Mutational analysis of a nanobody designed against an MgtE intracellular domain protein

The target is a magnesium transporter MgtE intracellular domain-containing protein from Paenibacillus.

Target sequence: MIKLNQYEYKEEYTYYMLQALREGDKEVFRKDFLNLHPTDQTEFFLSLDDNRRLRIYSFLHPTEFSEIFSELNPDMQKKIIVELDRKYAIDMLNELPSDDAADFFGLLTHKEADFFLTRMEKDAFL

Starting nanobody, numbered sequentially rather than by an antibody scheme: QVQLVESGGGLVQAEGSLRLSCLVSGDDLVIILMGWYRQAPGKQREFVARIILDRSISYADSVRGRFTISKDNSKKTLYLQMGSLQPEDTAVYYCRLKADGWYWGQGTQVTVSS

Predicted structure:
Amino acid sequence: MIKLNQYEYKEEYTYYMLQALREGDKEVFRKDFLNLHPTDQTEFFLSLDDNRRLRIYSFLHPTEFSEIFSELNPDMQKKIIVELDRKYAIDMLNELPSDDAADFFGLLTHKEADFFLTRMEKDAFL
Amino acid sequence: QVQLVESGGGLVQAEGSLRLSCLVSGDDLVIILMGWYRQAPGKQREFVARIILDRSISYADSVRGRFTISKDNSKKTLYLQMGSLQPEDTAVYYCRLKADGWYWGQGTQVTVSS
């Protein structure tokens, strides 16, 4: 695990992650990104424009993104949840710790919370 | 280990009332959703009522106005007050929970006679 503010080659490390993201090199990006401390993962994510965020969603598993999502402030969580593919969002929300999930659902309207929770529920729609 | 235990089922005449209870056992649970489902013989299990985060309550159309869902957090118990019962309400009623995972109770039989 690498902390960027203590890493001698911080600018080079960030540059190669951005380059891998730009070039669509998923495995190079995942190796370098997933080796970061969670705080640095979140800071890198927050520095990205819309197009690069969309690409990150295709490179990360729902479990991996759930850890970033948990660190986002409420306004950003509401913005990001609508950017995600519906299936990916459902899978990611199912990976959240229950206290983080409760906090997120507390931000939503009744209709929005019902939408997500009923789709997360595996047996309830039969 | 999370466990849900329903009680309060039984035989009741049409237009009668019952109150179902669901006791939740488990340590340090953050509860997101609790609810009631039911399954009549030969039919699929269907939604009855749910509470999300102690404030958002939903009912199936078939029970709206007749059933009331509630909970007592100090007793870790979910309730379903069923009024104006009809023979078509006859089913096994199941407690449902979303916390660290999704859980079902074992069910309690409700039988409504004419």

Every structure and outcome described here is a computational prediction, not a laboratory measurement.

In trial 1, L33T is predicted to make the nanobody a better binder than the starting design. In CDR1, Leu33 only grazes target Leu117, whereas the shorter threonine packs against it. Binder Ile32 also gains packing on target Phe105, and binder Arg50 and Ser56 gain hydrogen bonds to target Thr118 and His110, respectively. The smaller side chain may let the surfaces settle closer. L33T enters the parent sequence, the best design so far and the basis for the next trial.

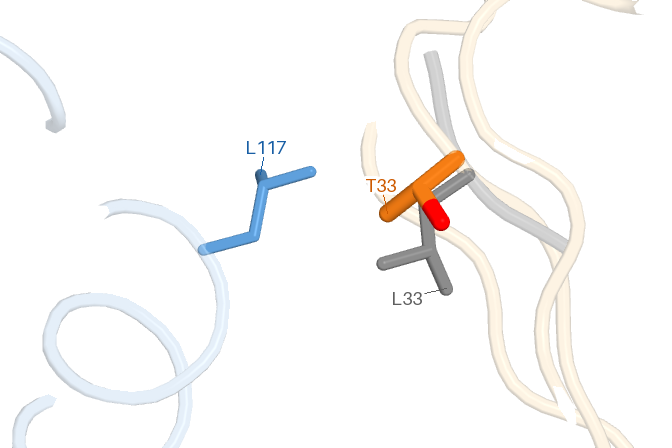
L33T beside target Leu117, with the old side chain in gray, the new one in orange and the target residue in blue. Here and below, any dashes link polar atoms that lie close in one sampled model; only those that persist from model to model count as bonds in the text.

With D100H, in trial 2, the modelled binder holds the target less firmly. Asp100 in CDR3 makes marginal contact with target Ser98, and histidine only brushes target Asn94 and Ser98. These slight contacts do not explain the loss. Asp100 stays.

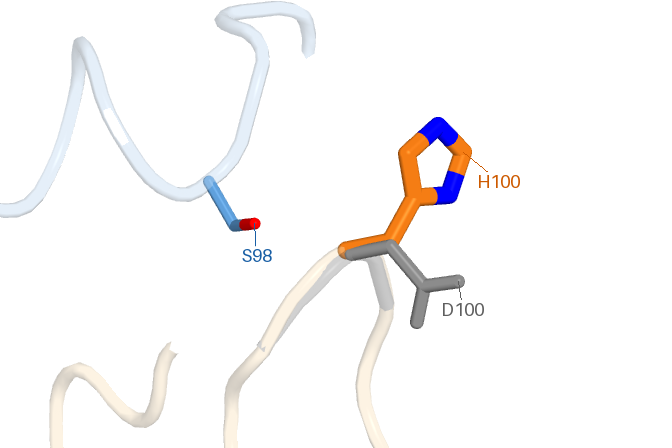
D100H near target Ser98.

Trial 3 combines T33I and I52F, and the prediction is much worse binding. In the parent, Thr33 packs against target Leu117, and Ile52 in CDR2 against target Ala113, Asp114 and Leu117. The variant has no reliable bound pose and is dropped. Two larger side chains may crowd this patch, but their effects cannot be separated.

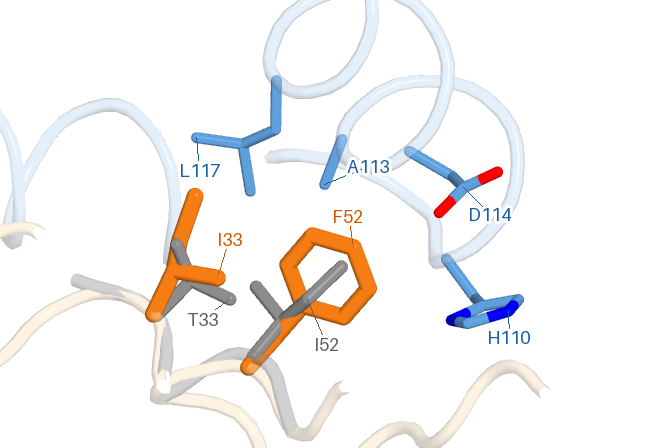
T33I and I52F overlaid on the parent's pose, with target His110, Ala113, Asp114 and Leu117.

The R55L and S56N variant of trial 4 is likely to bind far less avidly than the parent sequence. In the parent's CDR2, Arg55 lightly touches target Gly106, while Ser56 packs against and hydrogen bonds to target His110. The variant cannot be placed confidently, and either mutation could be responsible. Neither is kept.

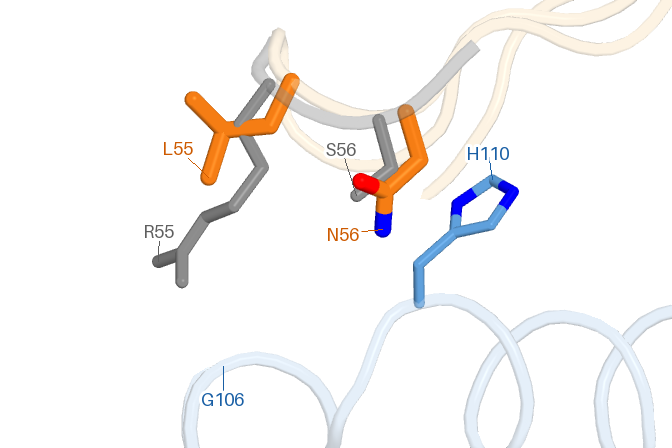
R55L and S56N with target Gly106 and His110.

In trial 5, A99P is predicted to leave a much poorer binder. Ala99 in CDR3 scarcely meets target Ser98, yet the variant has no dependable pose. Proline restricts the backbone and lacks an amide hydrogen, so a change in loop shape is a plausible cause. Ala99 is retained.

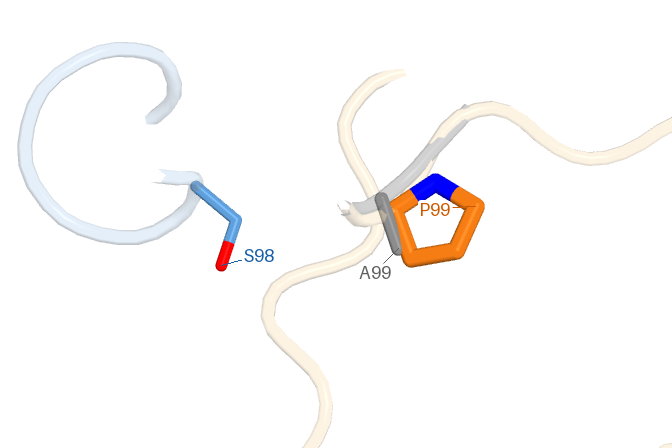
A99P overlaid on the parent's pose, near target Ser98.

With R96I, in trial 6, the binder is expected to hold the target more firmly. Arg96 in CDR3 forms a salt bridge with target Glu121, whereas isoleucine packs against target Phe125. Covering an aromatic ring may be worth more here than an ion pair, whose partners must shed water to meet. R96I joins L33T in the parent sequence.

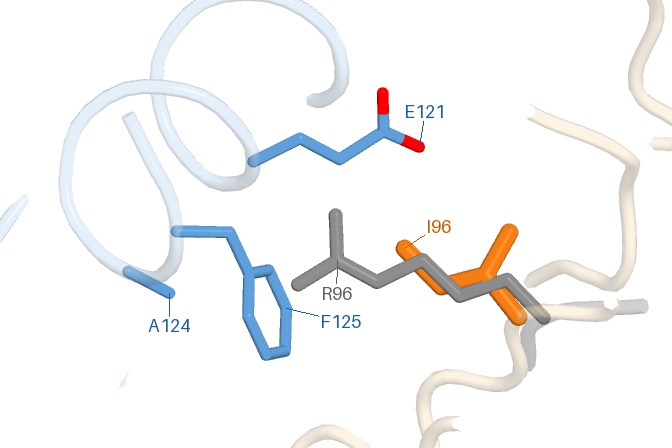
R96I with target Glu121, Ala124 and Phe125.

Trial 7 pairs V30A with W102I, and the computed result is much weaker binding. Binder Val30 rests on target Ser98 and Asp99. Binder Trp102 hydrogen bonds to target Asn94 and lies against Met120, Glu121 and Ala124. Both mutations remove packing surface, and isoleucine cannot replace the indole hydrogen bond, which may be why no convincing complex emerges. The pair is discarded.

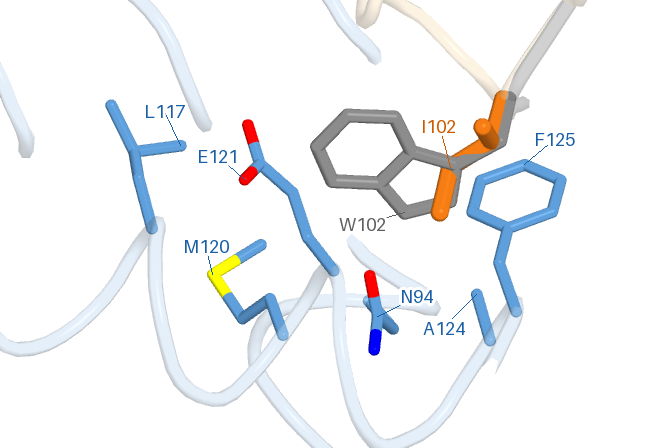
W102I overlaid on the parent's pose, with target residues including Asn94, Met120, Glu121 and Ala124.

The S58N variant of trial 8 is likely to bind far less avidly than the parent sequence. Ser58 in CDR2 hydrogen bonds to target His110 and Asp114. Asparagine keeps the bond to Asp114 and packs against it but loses His110, while binder Arg55 gains hydrogen bonds to the backbone of target Phe105 and Leu108. Those gains do not compensate, suggesting that the compact serine link between two target residues matters. Ser58 stays.

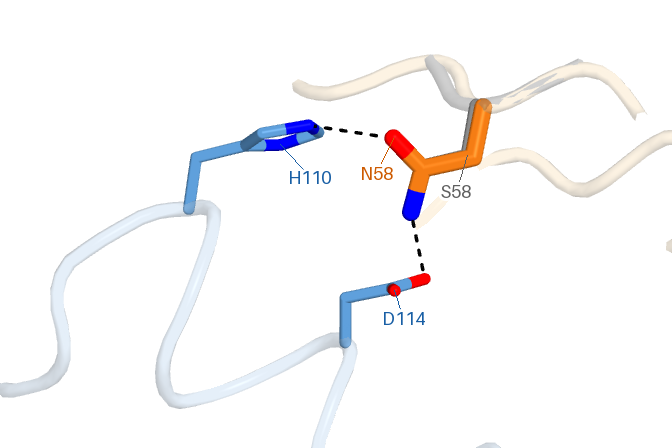
S58N with target His110 and Asp114.

In trial 9, V30H and I57Q together are predicted to give a better binder. His30 packs against target Ser98 and Asp99 as valine does, and Gln57 makes a backbone hydrogen bond to target His110, which Ile57 only skims. Binder Arg50 gains packing on target Leu117 as binder Ile32 loses it, and binder Arg55 gains a hydrogen bond to the backbone of target Gly106. CDR2 may be seated better, although neither mutation can be credited alone. Both enter the parent sequence.

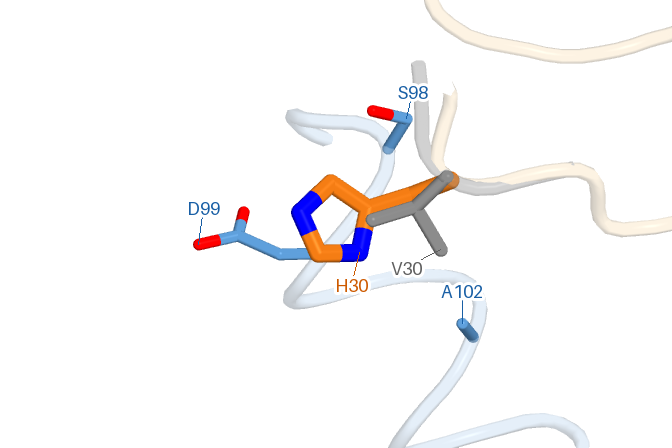
V30H with target Ser98, Asp99 and Ala102.

With I96P, in trial 10, the modelled binder holds the target far less firmly. Binder Ile96 now packs against target Glu121 and Phe125, whereas the proline variant has no well-defined pose. Proline may both remove that packing and distort the base of CDR3. Ile96 is retained.

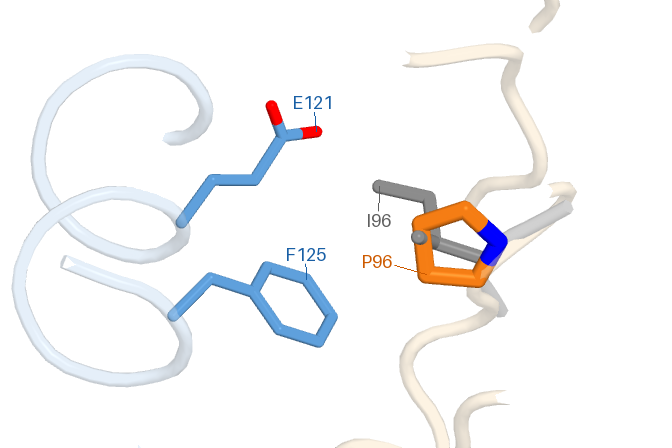
I96P overlaid on the parent's pose, with target Glu121 and Phe125.

Trial 11 combines I52A and I96L, and predicted binding is much worse. Alanine removes most of the side chain that binder Ile52 sets against target Ala113, Asp114 and Leu117. Leucine moves the branch point of the side chain facing target Glu121 and Phe125. No trustworthy pose remains, the two effects are unresolved, and the parent sequence stands.

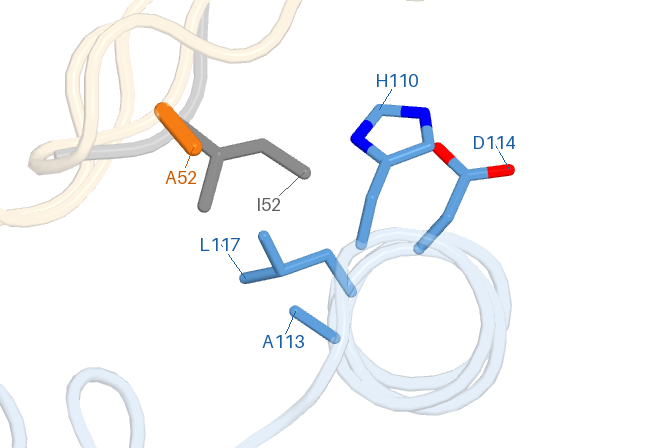
I52A overlaid on the parent's pose, with target His110, Ala113, Asp114 and Leu117.

The T33W variant of trial 12 is likely to bind far less avidly than the parent sequence. Binder Thr33 sits against target Leu117, and with tryptophan there the binder's placement becomes uncertain. The indole is probably too large, consistent with the earlier gain on replacing leucine with threonine. The mutation is dropped.

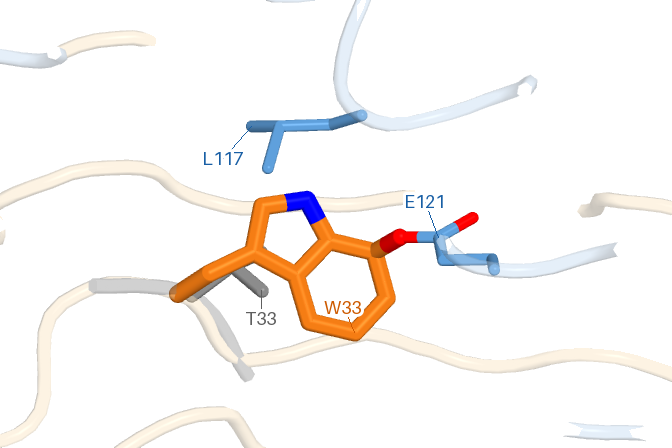
T33W with target Leu117 and Glu121.

In trial 13, T33N is predicted to leave a poorer binder. Asparagine still packs against target Leu117 and adds a hydrogen bond to target Glu121, while binder Ile32 regains its Leu117 contact. The contacts therefore do not explain the decline, though burying the more polar amide may carry a cost. Thr33 stays.

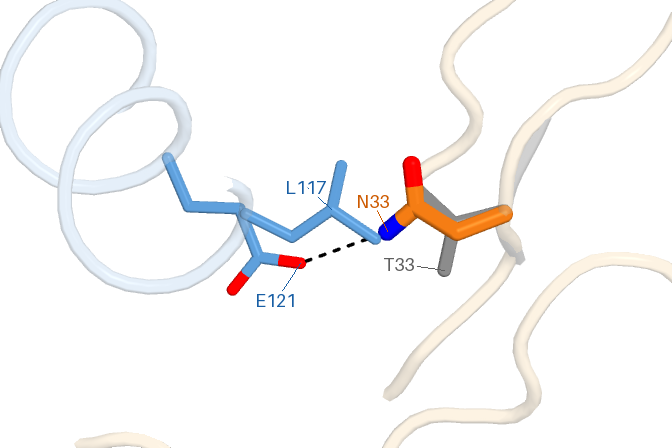
T33N with target Leu117 and Glu121.

With I32R and I52N, in trial 14, the binder is expected to hold the target far less firmly. In the parent, Ile32 lies against target Ser98, Ala101, Ala102 and Phe105, and Ile52 against target Ala113, Asp114 and Leu117. The variant finds no reliable pose. Charged or polar groups probably suit these largely nonpolar patches poorly, although neither mutation is tested alone. Both are discarded.

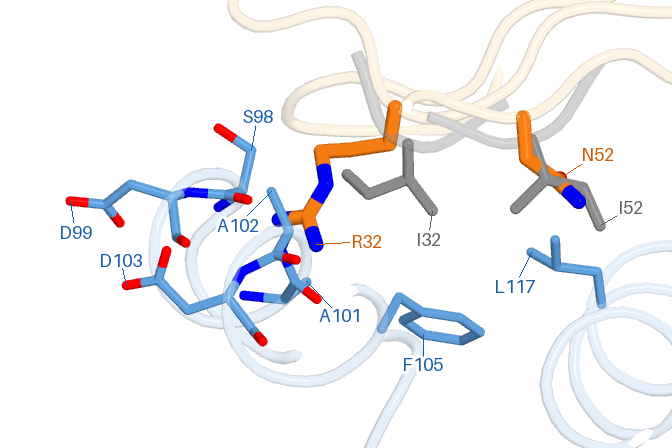
I32R and I52N overlaid on the parent's pose, with target residues including Ala101, Ala102, Phe105 and Leu117.

Trial 15 pairs Q57R with D100W, and computed binding is much worse. Binder Arg57 only grazes target His110, losing the backbone hydrogen bond of Gln57. In the current parent, Asp100 hydrogen bonds to both the side chain and backbone of target Ser98, and tryptophan trades these bonds for packing on target Pro97. Either loss could contribute, and neither mutation is kept.

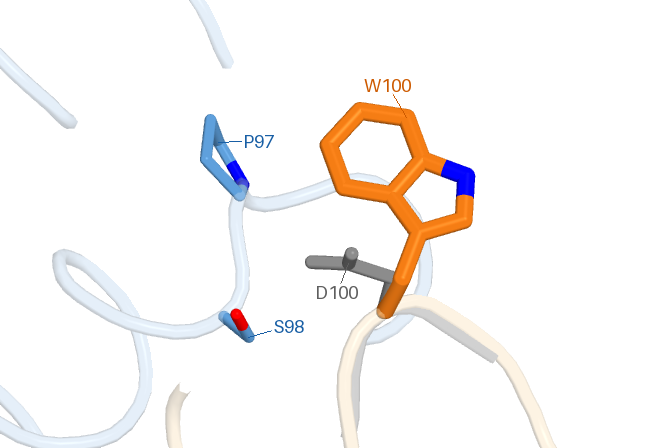
D100W with target Pro97 and Ser98.

The S58L and D100Y variant of trial 16 is likely to bind far less avidly than the parent sequence. Leucine cannot reproduce the hydrogen bonds from binder Ser58 to target His110 and Asp114, and tyrosine replaces the aspartate that engages target Ser98. No credible complex results. This agrees with the sensitivity of Ser58 in trial 8 without isolating it, and the parent sequence stands.

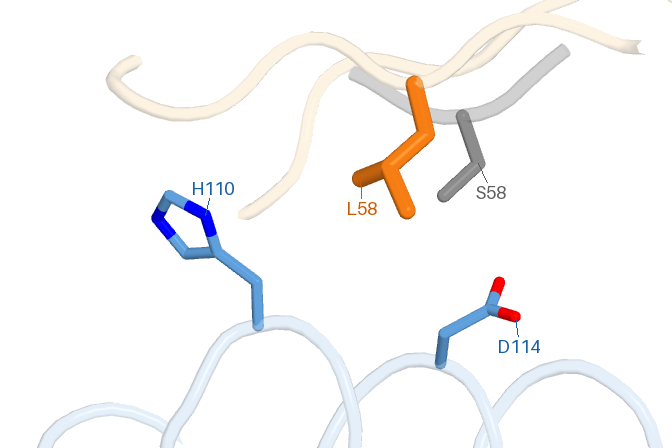
S58L with target His110 and Asp114.

In trial 17, H30I and D100R are predicted to leave binding about unchanged. Ile30 keeps the packing on target Ser98 and Asp99. Arg100 exchanges the hydrogen bonds to target Ser98 for others to the backbone of target Glu95 and Leu96, and packs against Pro97, while binder Ile32 loses its Ser98 contact. Gains and losses may roughly cancel. The pair is not carried forward.

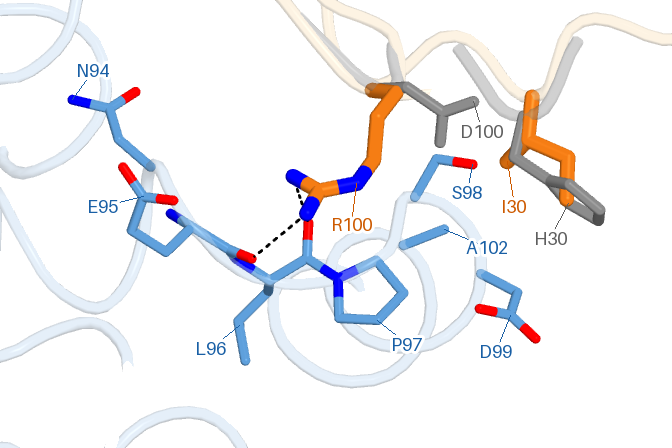
H30I and D100R with target residues including Glu95, Leu96, Pro97, Ser98 and Asp99.

With A99D and Y103N, in trial 18, the modelled binder holds the target far less firmly. Binder Ala99 and Tyr103 make only glancing contact with target Ser98 and Phe125, respectively, so direct contacts do little to explain why the variant lacks a dependable pose. One or both may support the shape of CDR3. Neither mutation is kept.

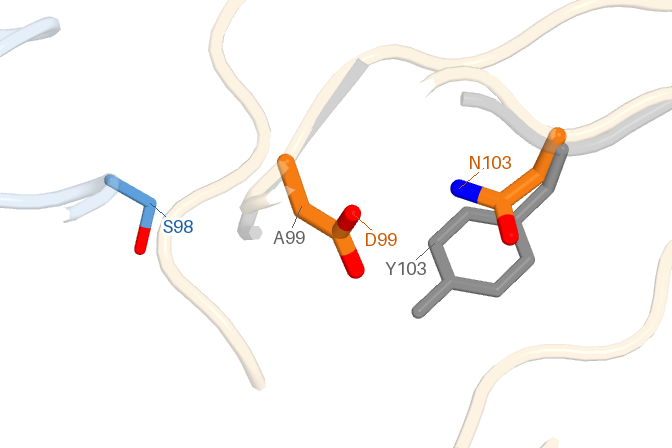
A99D and Y103N overlaid on the parent's pose, near target Ser98.

Trial 19 introduces I52L, and the prediction is much worse binding. Binder Ile52 packs against target Ala113, Asp114 and Leu117, but the leucine variant cannot be placed with confidence. The two side chains are hydrophobic isomers, so the site appears to depend on shape, perhaps on isoleucine's branch next to the backbone. Ile52 stays.

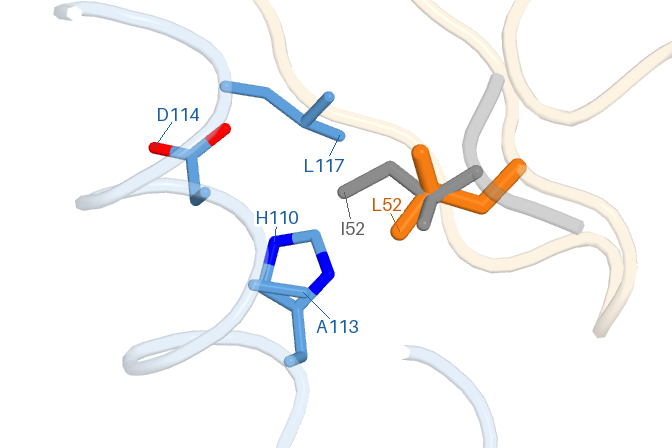
I52L overlaid on the parent's pose, with target His110, Ala113, Asp114 and Leu117.

The best design overall comes from trial 9 and carries V30H, L33T, I57Q and R96I. It is predicted to bind far better than the starting nanobody, and its interface is modelled with confidence.

Final sequence: QVQLVESGGGLVQAEGSLRLSCLVSGDDLHIITMGWYRQAPGKQREFVARIILDRSQSYADSVRGRFTISKDNSKKTLYLQMGSLQPEDTAVYYCILKADGWYWGQGTQVTVSS

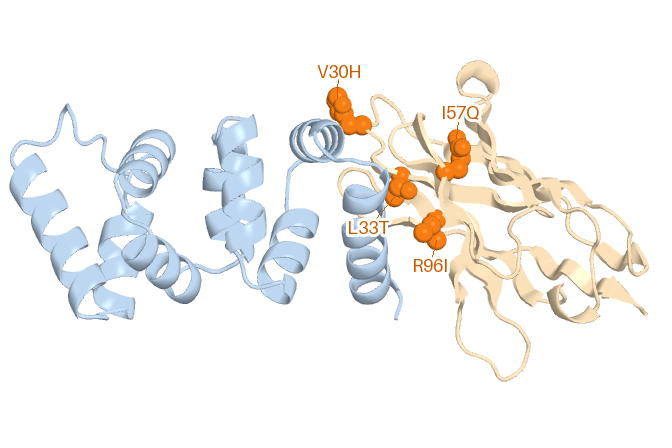
The final complex, with the target in pale blue, the binder in pale orange and the side chains that differ from the start as orange spheres.

Against this mostly helical site, the predictions favor closely fitted packing. Binder Ile32 and Leu53 cover target Ala102 and Phe105, while binder Thr33 and Ile52 meet target Leu117. Threonine is preferred to leucine, asparagine or tryptophan at position 33, and isoleucine to leucine at position 52. At binder position 96, isoleucine is preferred to a salt-bridging arginine, and it joins binder Trp102 and Trp104 around target Phe125.

The predictions also favor a polar network around target His110 and Asp114, with a small hydroxyl side chain at binder position 58 and further hydrogen bonds from binder Ser56 and Gln57. Binder Arg50 pairs with target Asp114 and Glu121, and binder Tyr37 hydrogen bonds to Glu121, although neither is tested by mutation. Binder positions 30 and 100 show some latitude, accepting either histidine with aspartate or isoleucine with arginine.

The predictions disfavor proline at binder positions 96 and 99, bulk at position 33, and the replacements tried for Ile52 and Ser58, even seemingly conservative ones. Evidence against changing binder Ile32, Arg55, Ser56, Gln57, Trp102 or Tyr103 comes only from paired mutations and is less certain. An added hydrogen bond does not by itself improve predicted binding, so side chains are best chosen for fit as well as chemistry.